Client: My target is ClpS, the bacterial adapter protein of the ATP-dependent Clp protease.

Its sequence is: MSTDVPVPPSGPASPGPQEAGQVAVLDRPEADVPWVTLVWNDPVNLMSYVTWVFQTHFGYSRAKAETLMMQVHQEGRAAVSHGTREKVEADTEAMHSYGLWATFQKDD

My starting nanobody is: QVQLQESGGGLVQAGGSLRLSCTTSGFTDSYDVGSWFRQAPGEEREFVGEILIPNGSTRYADSVKGRFTISRDNAKNTFYLQMNSLKTEDTAVYYCARTSAPYLPGGYDLDDIPWGQGTQVTVSS

Predicted starting complex, target first:
Amino acid sequence: MSTDVPVPPSGPASPGPQEAGQVAVLDRPEADVPWVTLVWNDPVNLMSYVTWVFQTHFGYSRAKAETLMMQVHQEGRAAVSHGTREKVEADTEAMHSYGLWATFQKDD
Amino acid sequence: QVQLQESGGGLVQAGGSLRLSCTTSGFTDSYDVGSWFRQAPGEEREFVGEILIPNGSTRYADSVKGRFTISRDNAKNTFYLQMNSLKTEDTAVYYCARTSAPYLPGGYDLDDIPWGQGTQVTVSS
Repeated sequence: MSTDVPVPPSGPASPGPQEAGQVAVLDRPEADVPWVTLVWNDPVNLMSYVTWVFQTHFGYSRAKAETLMMQVHQEGRAAVSHGTREKVEADTEAMHSYGLWATFQKDD
Repeated sequence: QVQLQESGGGLVQAGGSLRLSCTTSGFTDSYDVGSWFRQAPGEEREFVGEILIPNGSTRYADSVKGRFTISRDNAKNTFYLQMNSLKTEDTAVYYCARTSAPYLPGGYDLDDIPWGQGTQVTVSS
């Protein structure tokens, strides 16, 4: 049994992935220039609430969520997630729904 | 083409009210922060307040808290500065900007902003 992923059969006849295994043109630009969600310090939200948001939305451990919250508090901002533009836009919109100051940008 | 237009300035008596508008076009969705600055003659441009346009969250310079309110109308690509209880020291040219980062808490270099002409507010005693 081949250990190949299911990429090969979807190449030439499908609008999905290009060719099997060797063609990553459509995916390379997104992987090479990922996006980042930034959360900025604000005077309204309690530190414990911010920690809770990071745990709740991202599923982070308490230790990771507290580390990010402390970056927001002490350094003014933190990069709280990375990914495709679409993922990062959704994360940013979620942070807005929690009442946080969040923006997104390309991660160089 | 990215454009910013301030409007709504004028002459008003102390204690009065005025609403400024900032109409924008050509900005990408990542420019989520709208801000107001002002500059009196012989002074540096100073921060007045800002809004996170997607959720409407605002923050203000201490000198205007409780008197000024920023709001937005996303359908019109416009955000506003409602100025109440105006004082003579509020006399200035008011400028708006859209940016990808908030000014508070750390600030940014105002020379990087492509400022418009602004709108004059004059508060008479």

What is the site like?

Consultant: It includes the target's strand residues W40 and F104, loop residues N41 and W101, and helix residues R85, E89 and H96. Numbering runs sequentially along each chain, with no antibody scheme. Every structure and every effect on binding here is a computational judgment, not a measurement. Each mutant is compared with the reference, meaning the best design so far.

Client: What does D32Y+P54F do to the binder?

Consultant: It is predicted to be severely damaging. In the reference, binder D32 in CDR1 only grazes target H96 and F104, while P54 in CDR2 rests against that histidine. The mutant has no reliable pose. Two added aromatic rings may crowd the area, but neither can be blamed individually.

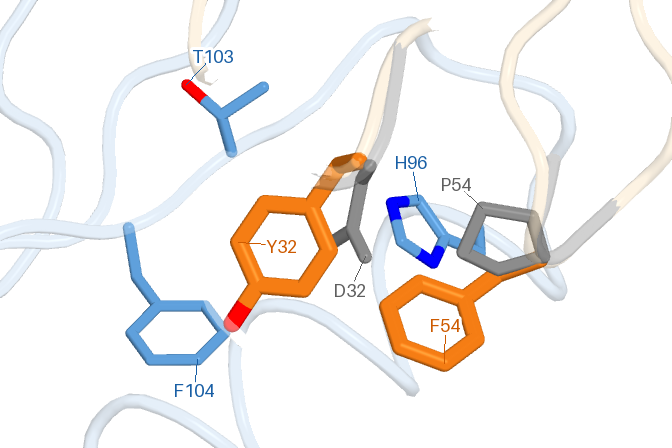
D32Y+P54F is overlaid on the reference pose, with old side chains gray, new ones orange, and target H96, T103 and F104 blue. Throughout, dashed lines are the polar contacts of just the one model drawn; the description keeps to bonds found in a majority of the models.

Client: And S57W?

Consultant: This mutation is predicted to be highly damaging. Binder S57 in CDR2 lies against target W101, and with tryptophan there the nanobody cannot be placed confidently. There may be too little room for so large a ring.

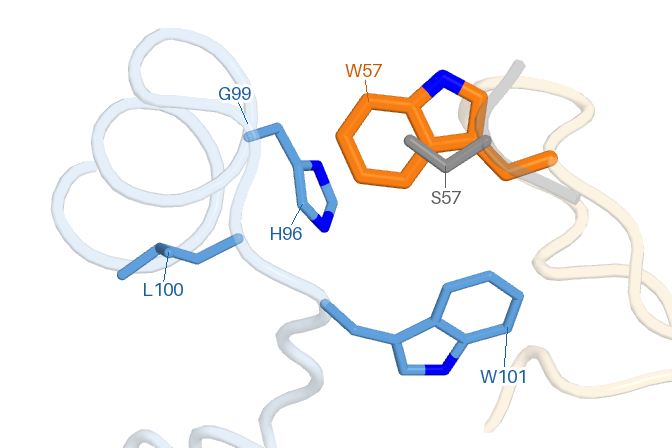
S57W is shown near target H96, G99, L100 and W101.

Client: How about R59F+P102W?

Consultant: The pair is predicted to be very damaging. Binder R59 hydrogen-bonds to the backbone of target N41 and leans on W101, while CDR3's P102 touches target W40 and W101. The mutant's pose is uncertain. Phenylalanine cannot supply arginine's hydrogen bond, which may be part of the cost.

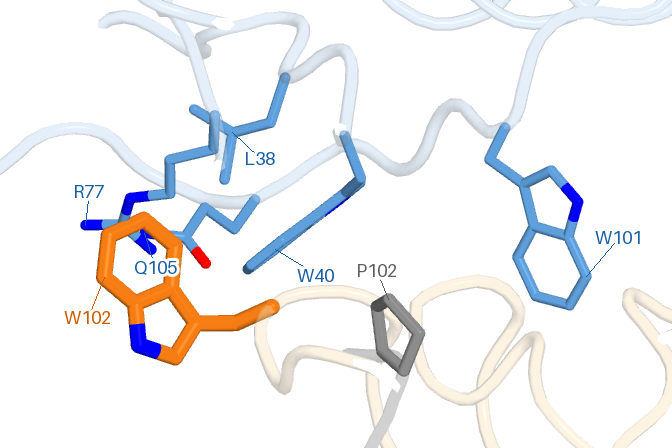
P102W is overlaid on the reference pose near target W40, R77 and W101.

Client: What happens with P54F+S57A?

Consultant: The predicted effect is strongly damaging. These binder positions normally meet target H96 and W101, respectively. One side chain grows and the other loses its hydroxyl, but without a dependable pose, the contacts cannot tell us which matters.

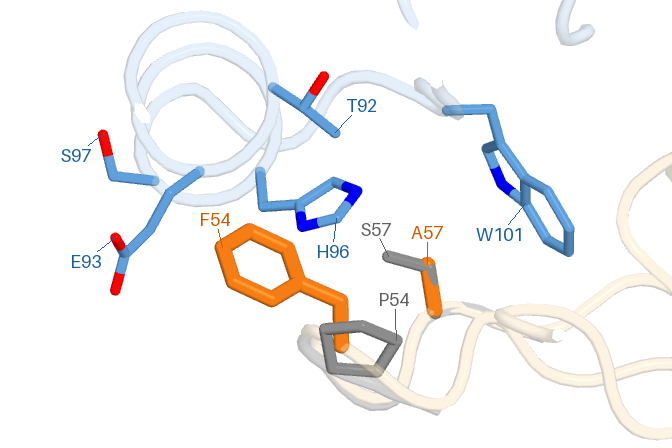
P54F+S57A is laid onto the reference pose beside target E93, H96 and W101.

Client: And L52G alone?

Consultant: That is predicted to be severely damaging. Binder L52 in CDR2 spans target H96 and W101. Glycine removes the side chain, and no convincing pose remains, suggesting that leucine's nonpolar bulk against those rings helps seat the loop.

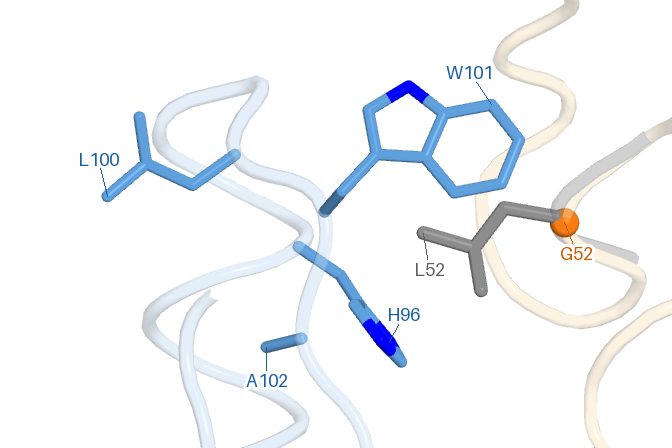
L52G is superimposed on the reference pose near target H96 and W101.

Client: What about I53G+P102G?

Consultant: Together they are predicted to be highly damaging. Binder I53 has no consistent target contact, whereas P102 sits against target W40 and W101. The mutant's placement is unresolved. Glycines could loosen both loops as well as remove the proline's packing.

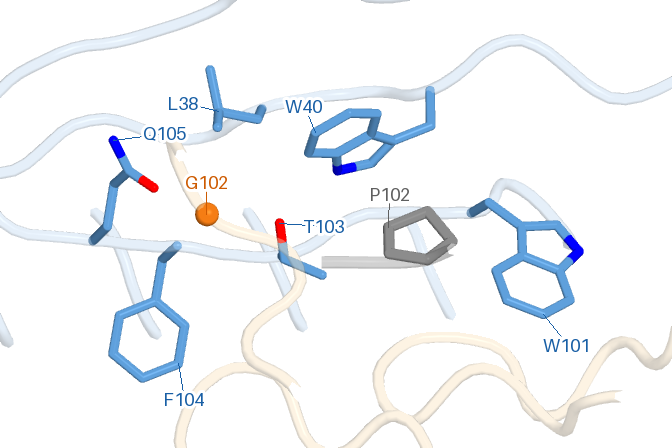
P102G is overlaid on the reference pose among target W40, W101 and T103.

Client: How does R59Y+P102F fare?

Consultant: It is predicted to be very damaging. It replaces the arginine that bonds to target N41 and the proline that meets target W40 and W101, leaving no trustworthy pose. An aromatic patch does not necessarily welcome more aromatics, perhaps because shape matters as much as hydrophobicity.

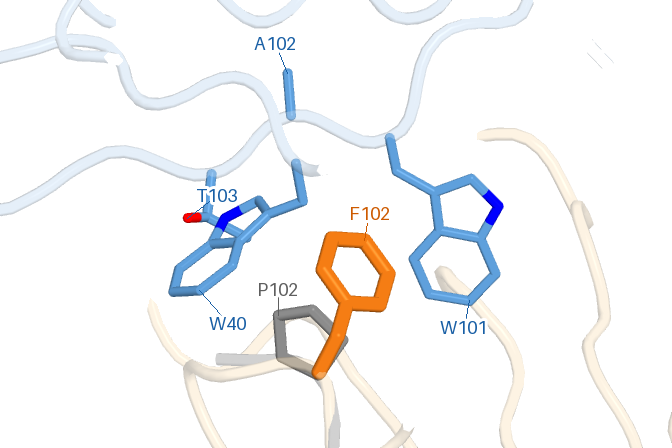
P102F is laid onto the reference pose beside target W40 and W101.

Client: And S57V?

Consultant: Valine is predicted to be damaging, though less so than tryptophan. Whether it keeps serine's contact with target W101 is unclear, since the pose is uncertain. Both replacements are larger and more hydrophobic, so this position seems to prefer something small and polar.

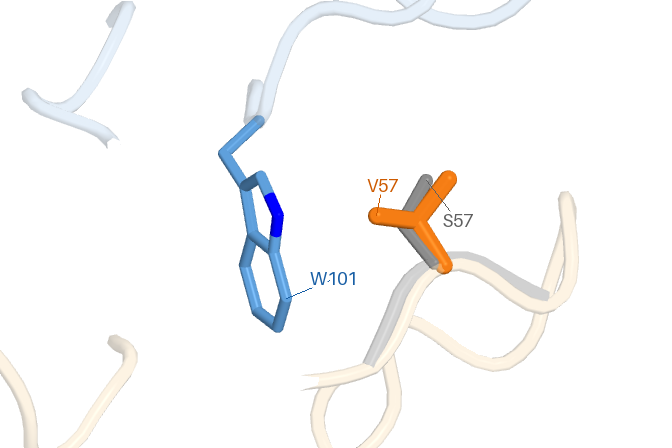
S57V is superimposed on the reference pose next to target W101.

Client: What does S30R+P102G do?

Consultant: The combination is predicted to be severely damaging, so the starting design remains the reference. Binder S30 normally touches target F104, and the mutant has no clear placement. Losing the proline ring beside the target tryptophans is a plausible cause, but the long, charged arginine could contribute.

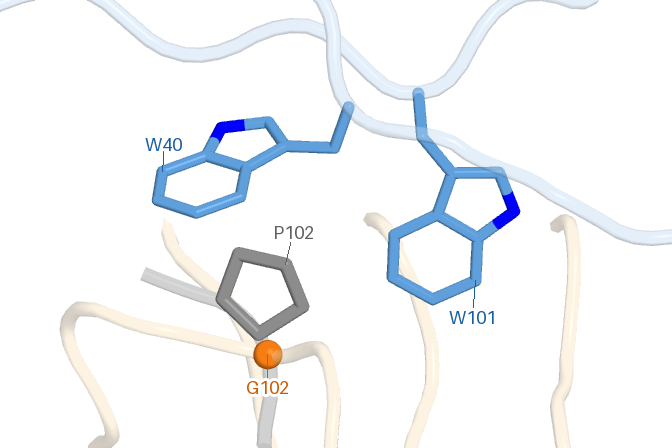
P102G is overlaid on the reference pose with target W40 and W101.

Client: How about D29S?

Consultant: D29S is predicted to be advantageous. Binder D29 in CDR1 puts a negative charge near the target's negative E89. Serine is neutral and hydrogen-bonds to target R85 and E89, so the gain probably comes from exchanging repulsion for polar contacts. This mutant becomes the reference.

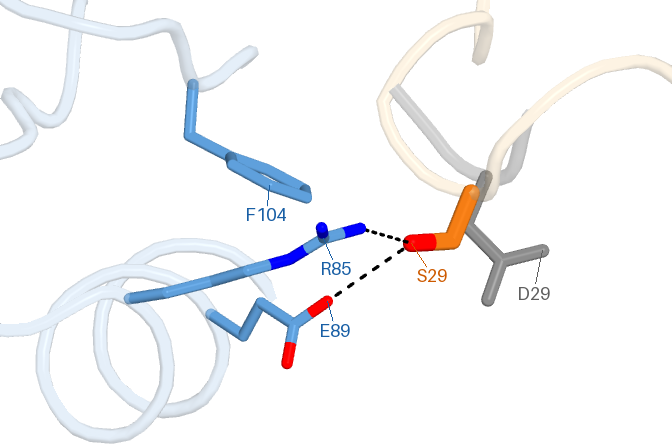
D29S is shown with target R85, E89 and F104.

Client: What about L52Q+N55Y on that background?

Consultant: That is predicted to be strongly damaging. Binder Q52 still lies against target H96 and W101, and adds hydrogen bonds to H96 and the backbone of L100 and A102. Binder Y55 touches target H96 and G99 but lacks asparagine's bonds to the backbone of H96 and L100. Binder S29 also loses its bond to target E89. The new bonds may not repay those losses and the cost of burying a polar glutamine.

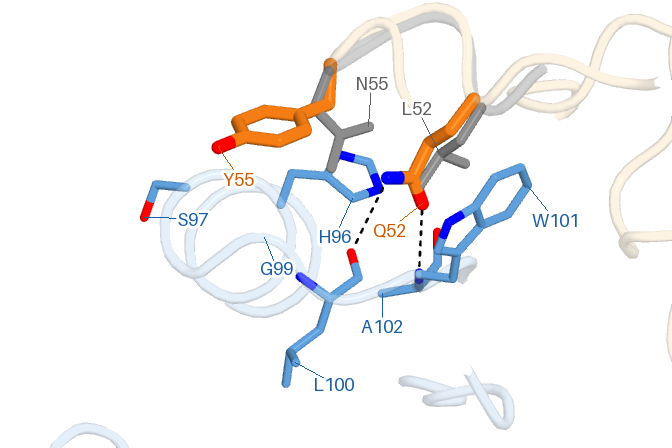
L52Q+N55Y appears beside target H96, G99, L100, W101 and A102.

Client: And I113V?

Consultant: It is predicted to be tolerated, with essentially no change. Neither side chain at this CDR3 position makes lasting contact with the target, which fits a neutral result. The reference keeps I113.

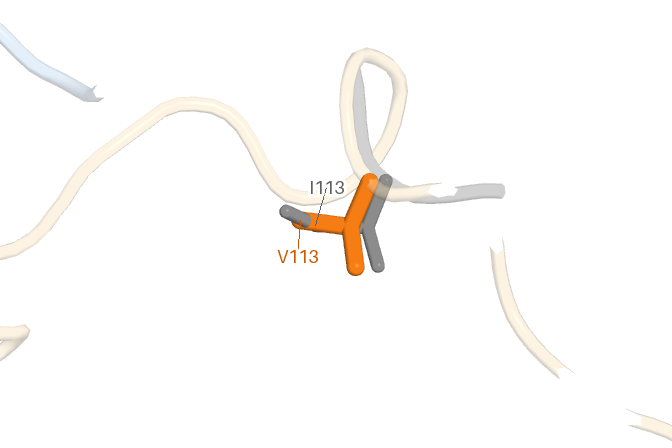
I113V is shown with the old binder laid onto the new pose and no target residue close enough to draw.

Client: What happens with L52V+P105L?

Consultant: The prediction is a highly damaging effect. In the reference, binder L52 meets target H96 and W101, while binder P105 just brushes target G76. The mutant cannot be positioned reliably. Valine may be too short to replace leucine, although its effect is not isolated.

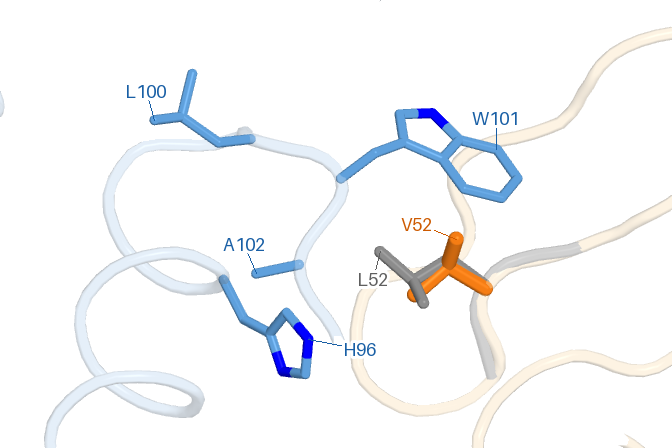
L52V is overlaid on the reference pose near target H96 and W101.

Client: And L52A+P102V?

Consultant: This pair is predicted to be very damaging. Both original side chains touch target W101, with leucine also reaching H96 and proline W40. No credible pose emerges, possibly because the packing around that shared tryptophan is disturbed from both loops.

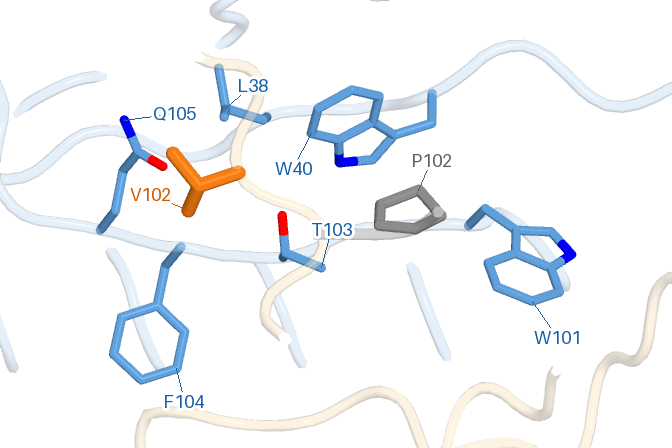
P102V is laid onto the reference pose among target W40, W101 and T103.

Client: How does L104A+P105A fare?

Consultant: It is predicted to be advantageous, and both mutations join D29S in the reference. Binder position 104 has no persistent target contact before or after. Binder A105 rests on target W40, whereas proline only skims target G76. CDR3 may settle closer to the tryptophan, but either mutation could be responsible.

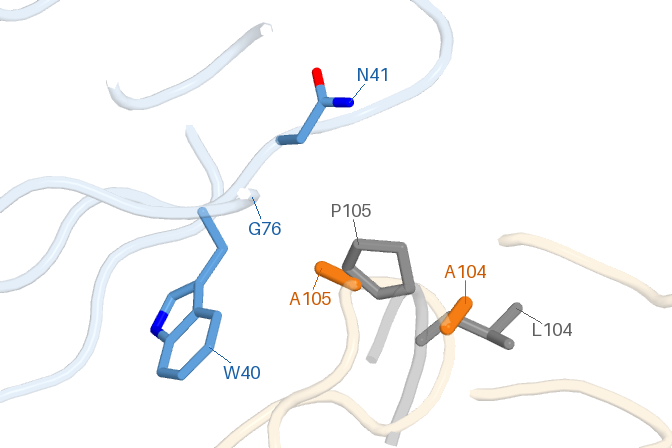
L104A+P105A is shown with target W40, N41 and G76.

Client: What about S30Q+A105H?

Consultant: These are predicted to be advantageous together, and both are carried forward. Binder Q30 keeps the contact with target F104 and adds a hydrogen bond to its backbone. Binder H105 covers target N41 and G76 as well as W40. Elsewhere, binder V33 gains contact with target W101, while binder S100 loses its backbone hydrogen bond to target T103. The longer reach of the new side chains may outweigh that loss, though their shares cannot be separated.

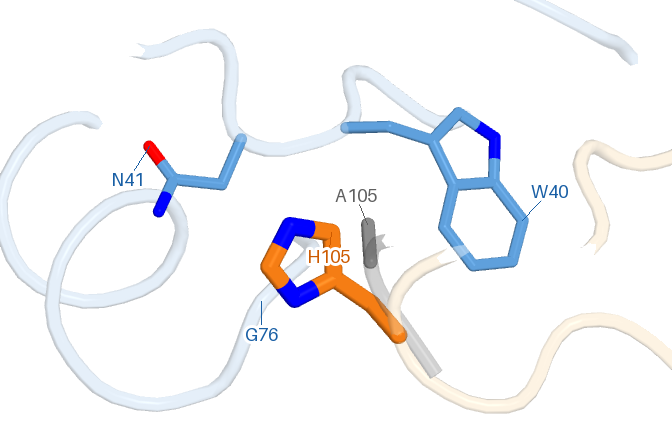
A105H appears beside target W40, N41 and G76.

Client: Which design is best overall?

Consultant: The one carrying D29S+S30Q+L104A+P105H relative to the start. It is predicted to be far better than the starting nanobody, with a confidently modelled interface, although real binding is unknown.

Its sequence is: QVQLQESGGGLVQAGGSLRLSCTTSGFTSQYDVGSWFRQAPGEEREFVGEILIPNGSTRYADSVKGRFTISRDNAKNTFYLQMNSLKTEDTAVYYCARTSAPYAHGGYDLDDIPWGQGTQVTVSS

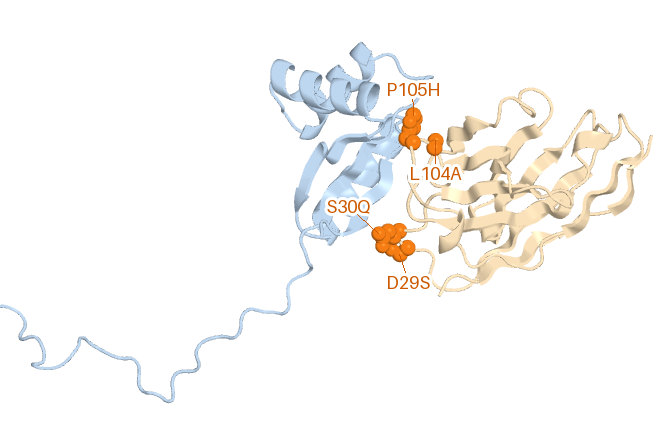
The whole final complex shows the target in pale blue, the binder in pale orange, and side chains that differ from the start as orange spheres.

Client: So what does this target want from a binder?

Consultant: The predictions favor a close fit around target W40, H96 and W101. On the binder, that means leucine's nonpolar bulk at 52 and a small polar serine at 57, with V33 and E50 also meeting target W101. They favor keeping compact prolines at binder 54 and 102, and N55 and R59 for hydrogen bonds to the target backbone, though that evidence comes only from paired mutations.

Around this core, they favor a neutral hydrogen-bonding residue at binder 29, facing target R85 and E89. They also favor glutamine at binder 30, reaching the backbone of target F104, in combination with binder A104 and H105, whose ring lies against target W40, N41 and G76.

They argue against a negative charge near target E89, against shortening binder L52 or enlarging S57, and against combinations that put glycine or bulky aromatics into the binder's core contacts.